Interviewer: The target is a bacterial DUF4259 domain-containing protein: MSVYLSIAPPDGFTRWEDADWDRWLREHPWEVAERVCSRGDWAIFLYQLRQHADRGRKLIEPLLEQLVNERPLSTEQAADLKTALVAARDELAKKPASLLEDTARASHFASPDDVQSMIAGTRSRVGREPTIAEVWSQVLDQVDKVLENAAKERRGVYFGNV

The starting design is a 72-residue minibinder: SRVREEDLRVVEIDLDAFPSASDAAFEVLLSFLKEGAVRARYTLDGEEGEVVIRHFRDLKRALREILERRER

Structure prediction before any mutation:
């Protein structure tokens, strides 16, 4: 199952459940919504974000709030997420990807082999020892893309299947 | 397909080990994202409990309870 991030639906949506989310996706074009990654990769990403970026908490707490309150994040919250994303990405860019091997062992959310494969694939792509930010660049880019689009459309955002 | 409760994966979580209610709630979220449907056995405020989480609706209820029972 995939995690999606979208610009918030129009007025009138005040609750989100799996069935409501699935119905919304079928009834609305995806021109402003992006697939971020698998649910499993999202769990690994969020765990590693929290472990390796002090600003990671500012990305995670609004996700919990969205889920508990059953509401999209406001325009202001989306702008704050964008700021937090940039700050967290800068922190992750300063750390070698080898640190991820320790968190995989501690987290139970990823096998060490899977993490090693991600690092090896990233090393091949960038041609050197990668940073954590480079391992997660596709996820970070997709989240950033939606936050940028939300700012342009002057709307909030919603994390689906989280 | 619906797995019987006794056949669900059990995840044990010491929610009192986390420095905040948000951290405890986050651990529950990650467990569900990783494992899917689970029986979460937890310790909160020194008391043992269990919640069955099958869908996002169950997850939301569990997260709300954790946040309400501890500081926000």
């Amino acid at each position: 199952m995939s995690v999606y991030l979208s610009i918030a639906p129009p007025d009138g949506f005040t609750r989100w459940e799996d069935a409501d989310w699935d119905r919304w996706l079928r009834e609305h074009p995806w021109e402003v919504a992006e697939r971020v990654c698998s649910r499993g990769d999202w769990a690994i990403f969020l765990y590693q974000l929290r472990q390796h970026a002090d600003r990671g908490r500012k990305l995670i707490e609004p996700l919990l709030e969205q889920l508990v309150n059953e509401r999209p994040l406001s325009t202001e919250q989306a702008a704050d997420l964008k700021t937090a994303l940039v700050a967290a990405r800068d922190e992750l860019a300063k750390k070698p990807a080898s640190l991820l091997e320790d968190t995989a062992r501690a987290s139970h959310f990823a096998s060490p082999d899977d993490v090693q494969s991600m690092i090896a694939g990233t090393r091949s792509r960038v041609g050197r020892e990668p940073t954590i930010a480079e391992v997660w660049s596709q996820v970070l880019d997709q989240v950033d893309k939606v936050l940028e689009n939300a700012a342009k459309e002057r709307r909030g955002v919603y994390f689906g299947n989280v | 397909s619906r797995v019987r409760e006794e056949d669900l994966r059990v995840v044990e979580i010491d929610l009192d080990a986390f420095p905040s209610a948000s951290d405890a709630a986050f651990e529950v979220l990650l467990s569900f994202l990783k494992e899917g449907a689970v029986r979460a056995r937890y310790t909160l405020d020194g008391e043992e409990g269990e919640v069955v989480i099958r869908h996002f609706r169950d997850l939301k209820r569990a997260l709300r309870e954790i946040l309400e029972r501890r500081e926000r």

Where do they meet?

Designer: All the structures and binding effects here are computed, not measured. On the binder's first helix, Phe26, Leu29, Leu30 and Leu33 cover a largely hydrophobic target surface that includes Ala43, Leu46, Ile60, Leu64 and Phe109. Its second helix meets target Leu67, Val68 and Glu70.

Interviewer: What does the mutation A25M do?

Designer: It ranks far worse than the start. Binder Ala25, on the first helix, rests against target Leu64. Methionine might crowd that spot in this design, but the model finds no reliable placement for the variant, so the cause is uncertain.

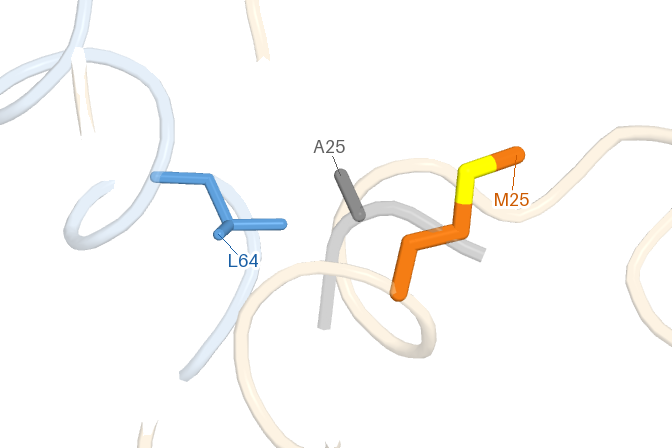
A25M near target Leu64, overlaid on the earlier pose, with the old side chain gray, the new one orange and the target blue. Here and below, any dashes link polar atoms that lie close in one sampled model; the text follows the consensus of the predictions, so the two can differ.

Interviewer: And F32W+F56M?

Designer: The pair underperforms badly in silico, with no convincing complex. Both binder phenylalanines, one on each helix, lie against target Arg39, and Phe56 also meets target Asp18, Asn161 and Val162. Either replacement could disturb that packing.

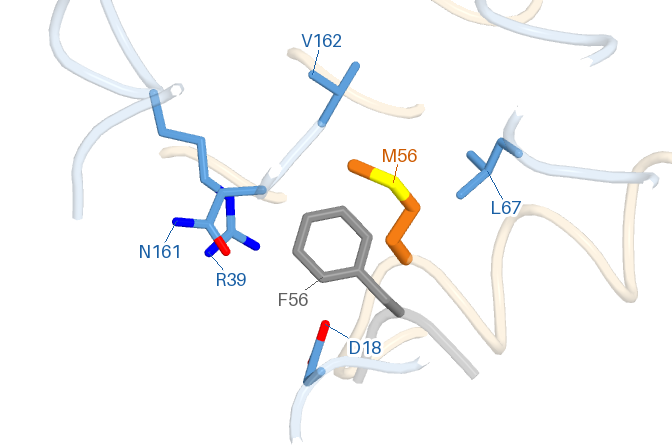
F56M overlaid on the earlier pose, near target Asp18, Arg39, Asn161 and Val162.

Interviewer: How about A25D+K60R?

Designer: This variant is much less likely to bind, by the model, and its position is unresolved. Aspartate would put a charge beside the target's nonpolar Leu64, a plausible cost. But binder Lys60, which touches target Leu67 and Glu70 from the second helix, changes too.

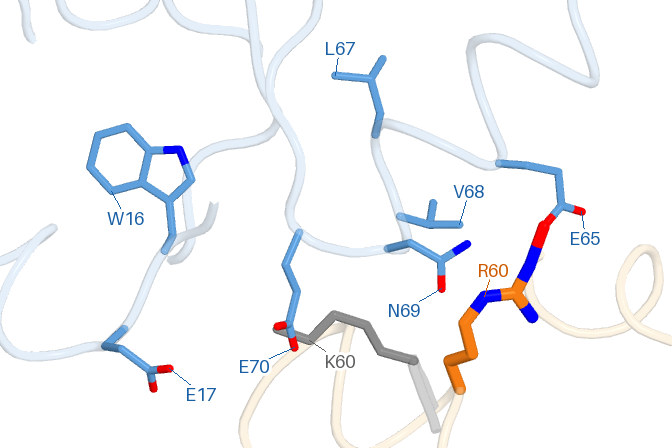
K60R with target Glu17, Leu67, Val68 and Glu70.

Interviewer: What comes of K34Y+F56T?

Designer: It ranks better and becomes the incumbent. On the first helix, binder Lys34 touches only target Phe109; tyrosine keeps that contact, adds target Ala43 and Ile44, and hydrogen-bonds to the Phe109 backbone. Binder Thr56 merely grazes target Asp18 and Val162. A ring with a polar tip seems well suited to this patch, though the two mutations share the credit.

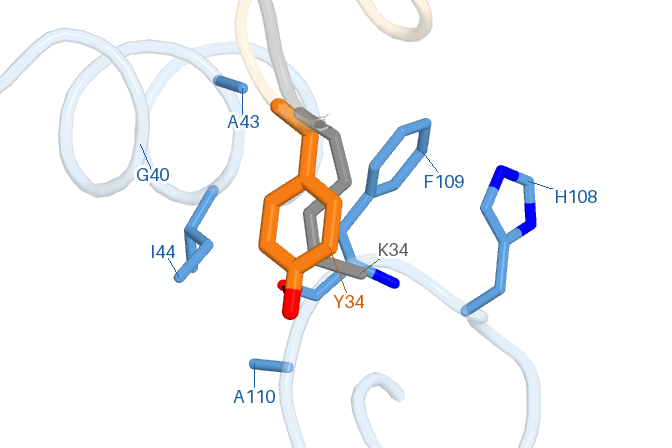
K34Y among target Ala43, Ile44 and Phe109.

Interviewer: What does F32I do on that background?

Designer: It underperforms the incumbent in silico. Binder Phe32 lies against target Arg39, which isoleucine hardly reaches. A flat ring probably offers the long arginine side chain more surface than a short, branched group can.

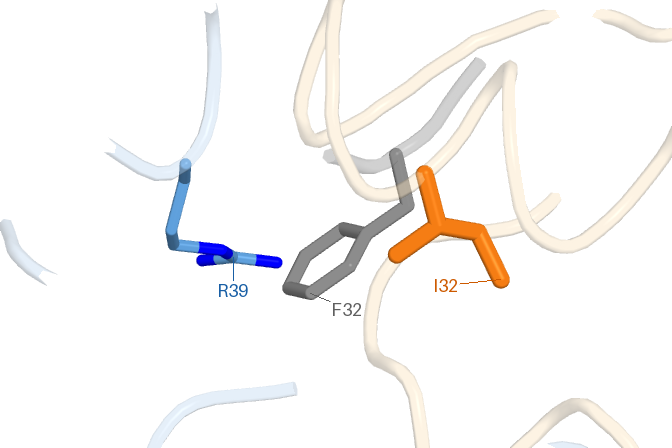
F32I beside target Arg39.

Interviewer: And H55S+L67I?

Designer: The pair is predicted to be advantageous, and both mutations carry forward. The contacts don't explain why. Binder position 55, in a loop, has no lasting target contact either way, and Ile67, on the second helix, touches target Val68 less than leucine does. Binder Ala25 also eases off target Leu64, while binder Arg64 approaches the like-charged target Arg15.

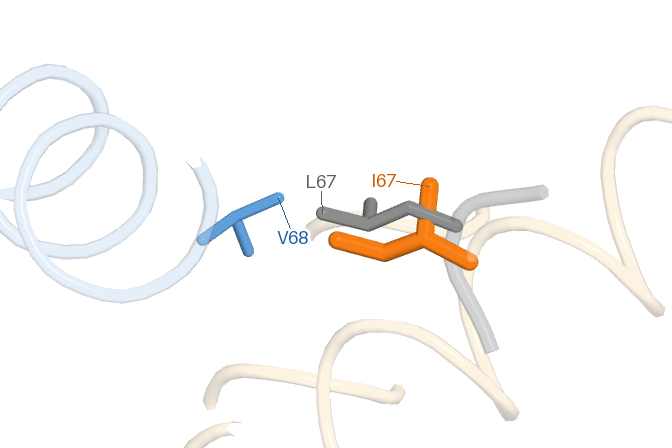
L67I beside target Val68.

Interviewer: How does S20W+L30W fare?

Designer: It ranks far worse. Binder Leu30 fits among target Ala43, Leu46, Tyr47 and Phe109; tryptophan keeps only the last two, suggesting it is too bulky. Binder Tyr34 also loses target Ala110. The other tryptophan, replacing a loop serine with no stable contact, just brushes target Arg57 and may contribute to the loss.

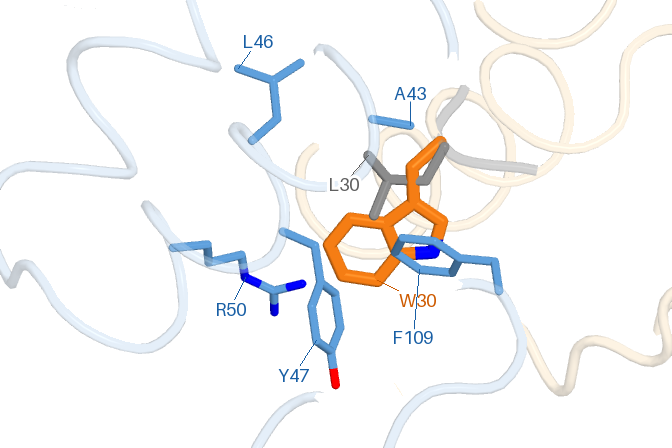
L30W among target Ala43, Leu46, Tyr47 and Phe109.

Interviewer: What about V11T+F26K?

Designer: Binding is far less likely, by the model, and no trustworthy arrangement emerges. Binder Phe26 nestles against target Leu46, Arg50 and Ile60, so lysine would bring positive charge to a greasy patch beside an arginine. That is the likelier culprit, since binder Val11, on the first strand, only skims target His108.

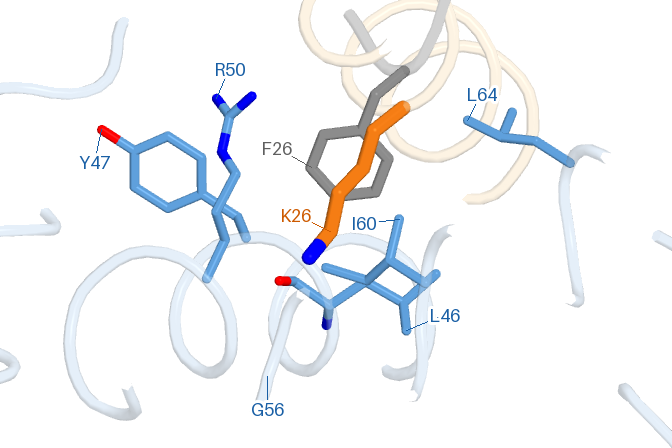
F26K overlaid on the earlier pose, near target Leu46, Arg50 and Ile60.

Interviewer: And V3R?

Designer: It ranks about level, so the incumbent stays. Neither valine nor arginine at this binder loop position holds on to the target. Binder Leu30 loses its contact with target Leu46, at no evident cost.

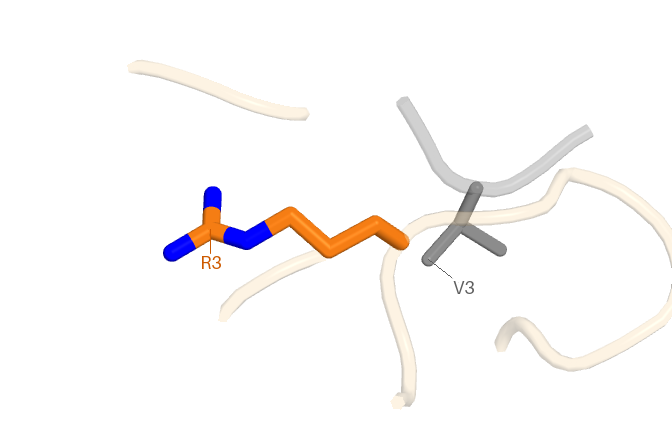
V3R, with no target residue close enough to draw.

Interviewer: What happens with Y34K+T56I?

Designer: This is predicted to be severely damaging, leaving the binding geometry uncertain. In the incumbent, Tyr34 touches target Gly40, Ala43, Ile44, Phe109 and Ala110, whereas binder Thr56 has only glancing contacts. Losing the ring and its hydrogen bond probably matters more, though isoleucine's effect isn't separated.

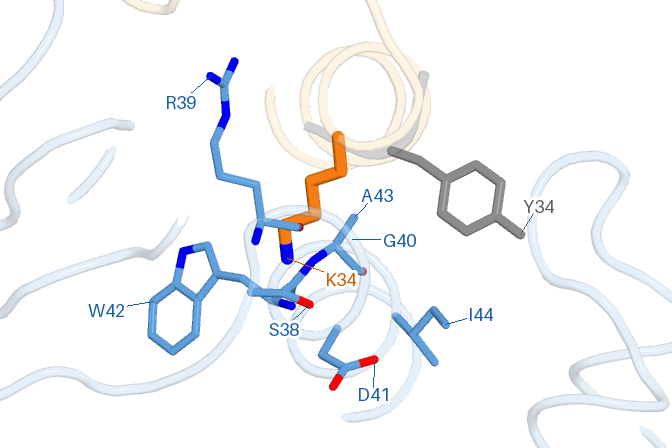
Y34K overlaid on the earlier pose, near target Gly40, Ala43 and Ile44.

Interviewer: How about V11S+F32P?

Designer: It underperforms heavily in silico and cannot be placed reliably. Proline removes the ring that meets target Arg39 and, lacking a backbone amide hydrogen, may distort the binder's first helix. Serine, replacing the valine near target His108, could also weaken the binder's strand.

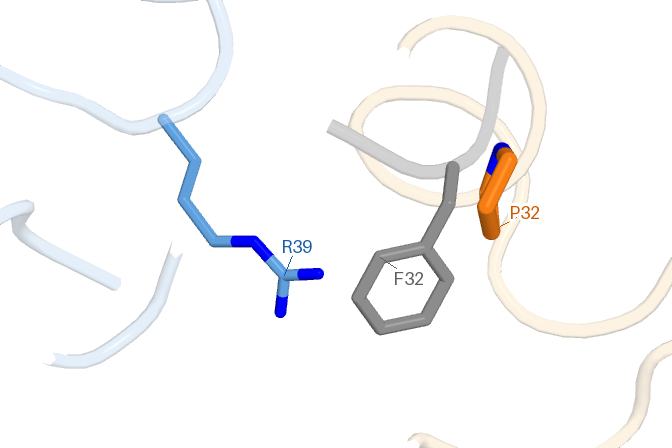
F32P beside target Arg39.

Interviewer: And L33E+K60H?

Designer: The variant ranks worse, despite new polar contacts. Binder Leu33 sits against target Arg39, Ala43 and Val162; glutamate instead forms a salt bridge with Arg39 and touches target Trp42. Binder His60 hydrogen-bonds to target Glu70 and the backbone of Leu67 and Val68, and the backbone of binder Phe32 gains a bond to target Arg39. These may not repay the cost of stripping water from polar groups.

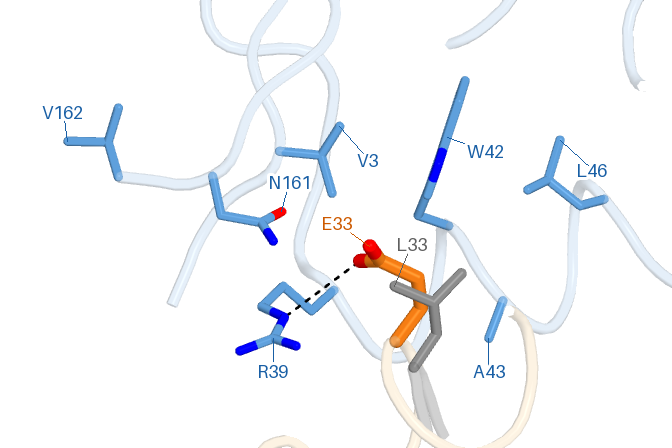
L33E among target Arg39, Trp42, Ala43 and Val162.

Interviewer: What does L30M+Y34S give?

Designer: A design much less likely to bind, by the model, with no dependable structure for the complex. Binder Leu30 and Tyr34 both cover target Ala43 and Phe109. Serine lacks tyrosine's reach and methionine is more flexible than leucine, so either could loosen that shared patch.

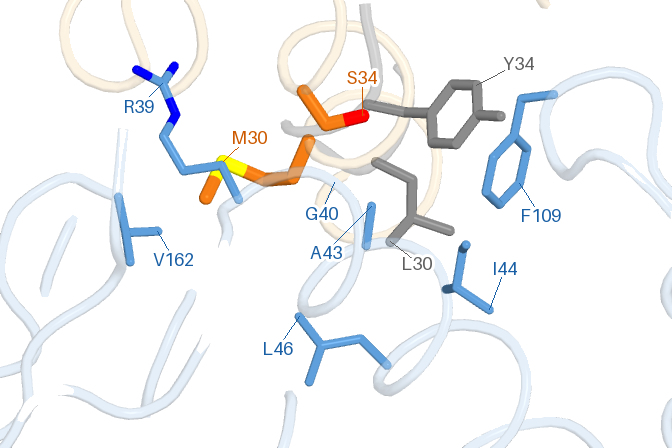
Y34S and L30M overlaid on the earlier pose, near target Ala43, Leu46 and Phe109.

Interviewer: What about K60A?

Designer: It outperforms the incumbent in silico and replaces it. Alanine keeps lysine's contact with target Glu70 but gives up target Leu67. Elsewhere, binder Glu27 gains a salt bridge to target Arg105, binder Tyr34 trades target Gly40 for His108, and binder Leu30 leaves target Leu46. Trimming the long side chain may let the binder settle differently.

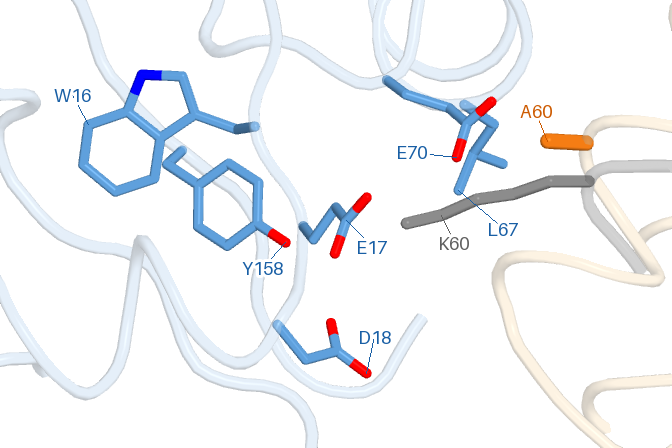
K60A with target Glu17, Leu67 and Glu70.

Interviewer: And Y34K+V38F?

Designer: That ranks far worse, without a credible bound arrangement. Binder Val38, on the second strand, has no persistent target contact, while Tyr34 now meets target Ala43, His108 and Phe109. Every variant that removes this tyrosine fares badly, which suggests it matters, although each carries a second mutation.

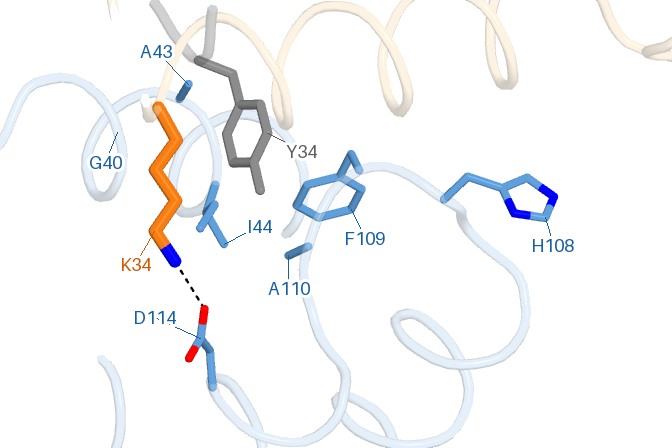
Y34K among target Ala43, His108 and Phe109.

Interviewer: What does A25M do in the present incumbent?

Designer: It is predicted to be tolerated, ranking about the same, and isn't kept. Binder Ala25 now scarcely reaches target Leu64, and methionine fills that gap. Binder Ile67 gains contact with target Val68, but the links to target Arg105 and His108 disappear. The contrast with the starting design suggests that the intervening mutations leave more room here.

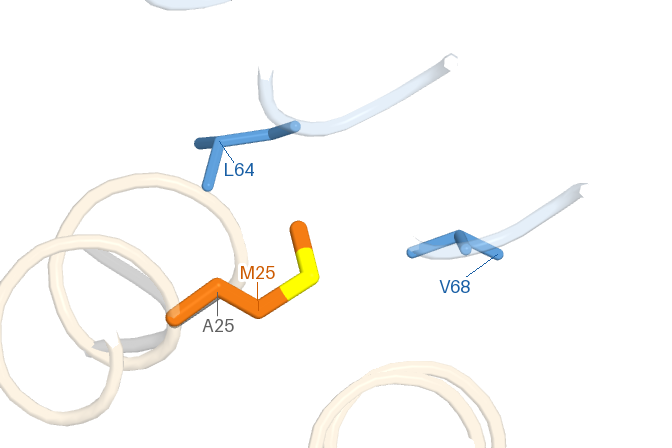
A25M with target Leu64 and Val68.

Interviewer: And F32I on this background?

Designer: It underperforms by a wide margin in silico. The binder's backbone hydrogen bond to target Arg39 survives, but the side-chain packing goes, again pointing to the ring's value. Binder Glu27 and Tyr34 also lose target Arg105 and His108, respectively.

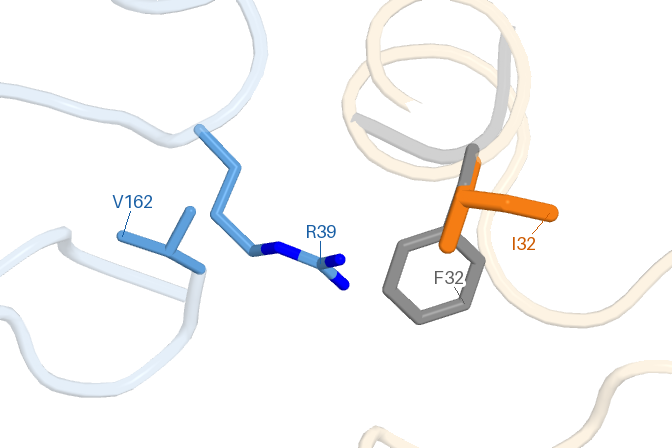
F32I with target Arg39 and Val162.

Interviewer: How about F32I+A62F?

Designer: The pair ranks worse than the incumbent. Binder Ile32 again keeps only the backbone bond to target Arg39, binder Tyr34 loses target His108, and binder Thr56 loses its hydrogen bond to the target's Val162 backbone. A62F, on the second helix, seems to soften the penalty of F32I, but neither residue there engages the target steadily, so the reason is unclear.

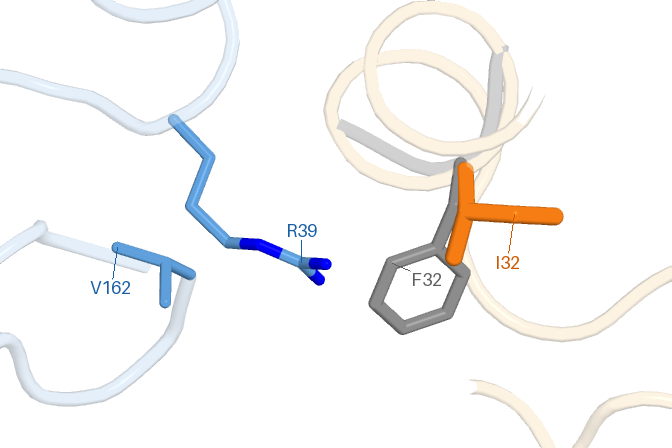
F32I in the paired variant, with target Arg39 and Val162.

Interviewer: Which design comes out on top?

Designer: The one carrying K34Y+H55S+F56T+K60A+L67I, which ranks far better than the start and has a confidently predicted interface: SRVREEDLRVVEIDLDAFPSASDAAFEVLLSFLYEGAVRARYTLDGEEGEVVIRSTRDLARALREIIERRER

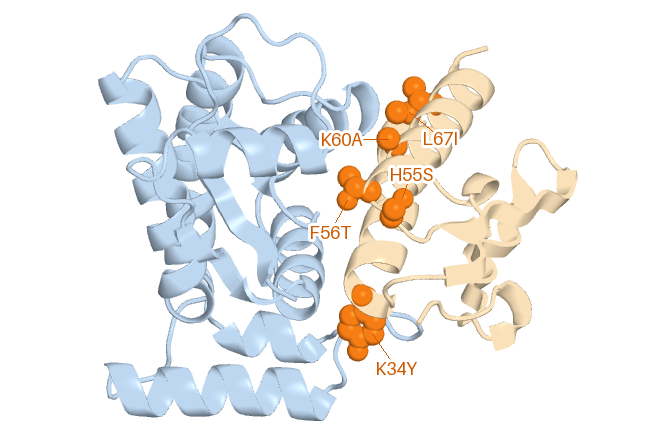
The final complex, with the target pale blue, the binder pale orange and the side chains that differ from the start as orange spheres.

Interviewer: So what does this target want from a binder?

Designer: The predictions favor a hydrophobic face on the first helix. That means binder Phe26 against target Leu46, Arg50 and Ile60, and leucines at 29, 30 and 33 covering the target surface around Leu64, Tyr47 and Ala43. They also favor two more aromatic rings: binder Phe32 against target Arg39, and binder Tyr34 against target Ala43, His108 and Phe109.

On the second helix, they prefer alanine to lysine at 60, with binder Leu63 covering target Leu67 and Val68, and binder Thr56 bonding to the target's Val162 backbone. Modelled salt bridges join binder Asp23, Glu27, Arg57 and Arg64 to target Arg57, Arg105, Glu17 and Glu70, respectively, though no mutation tests them directly.

The clearest thing to avoid is isoleucine in place of binder Phe32. Paired mutations also argue, less firmly, against charge at binder positions 25, 26 or 33, tryptophan at 30 or 32, proline in the first helix, and losing Tyr34. Extra polar contacts do not guarantee better predicted binding, and a mutation's effect can depend on the design that carries it.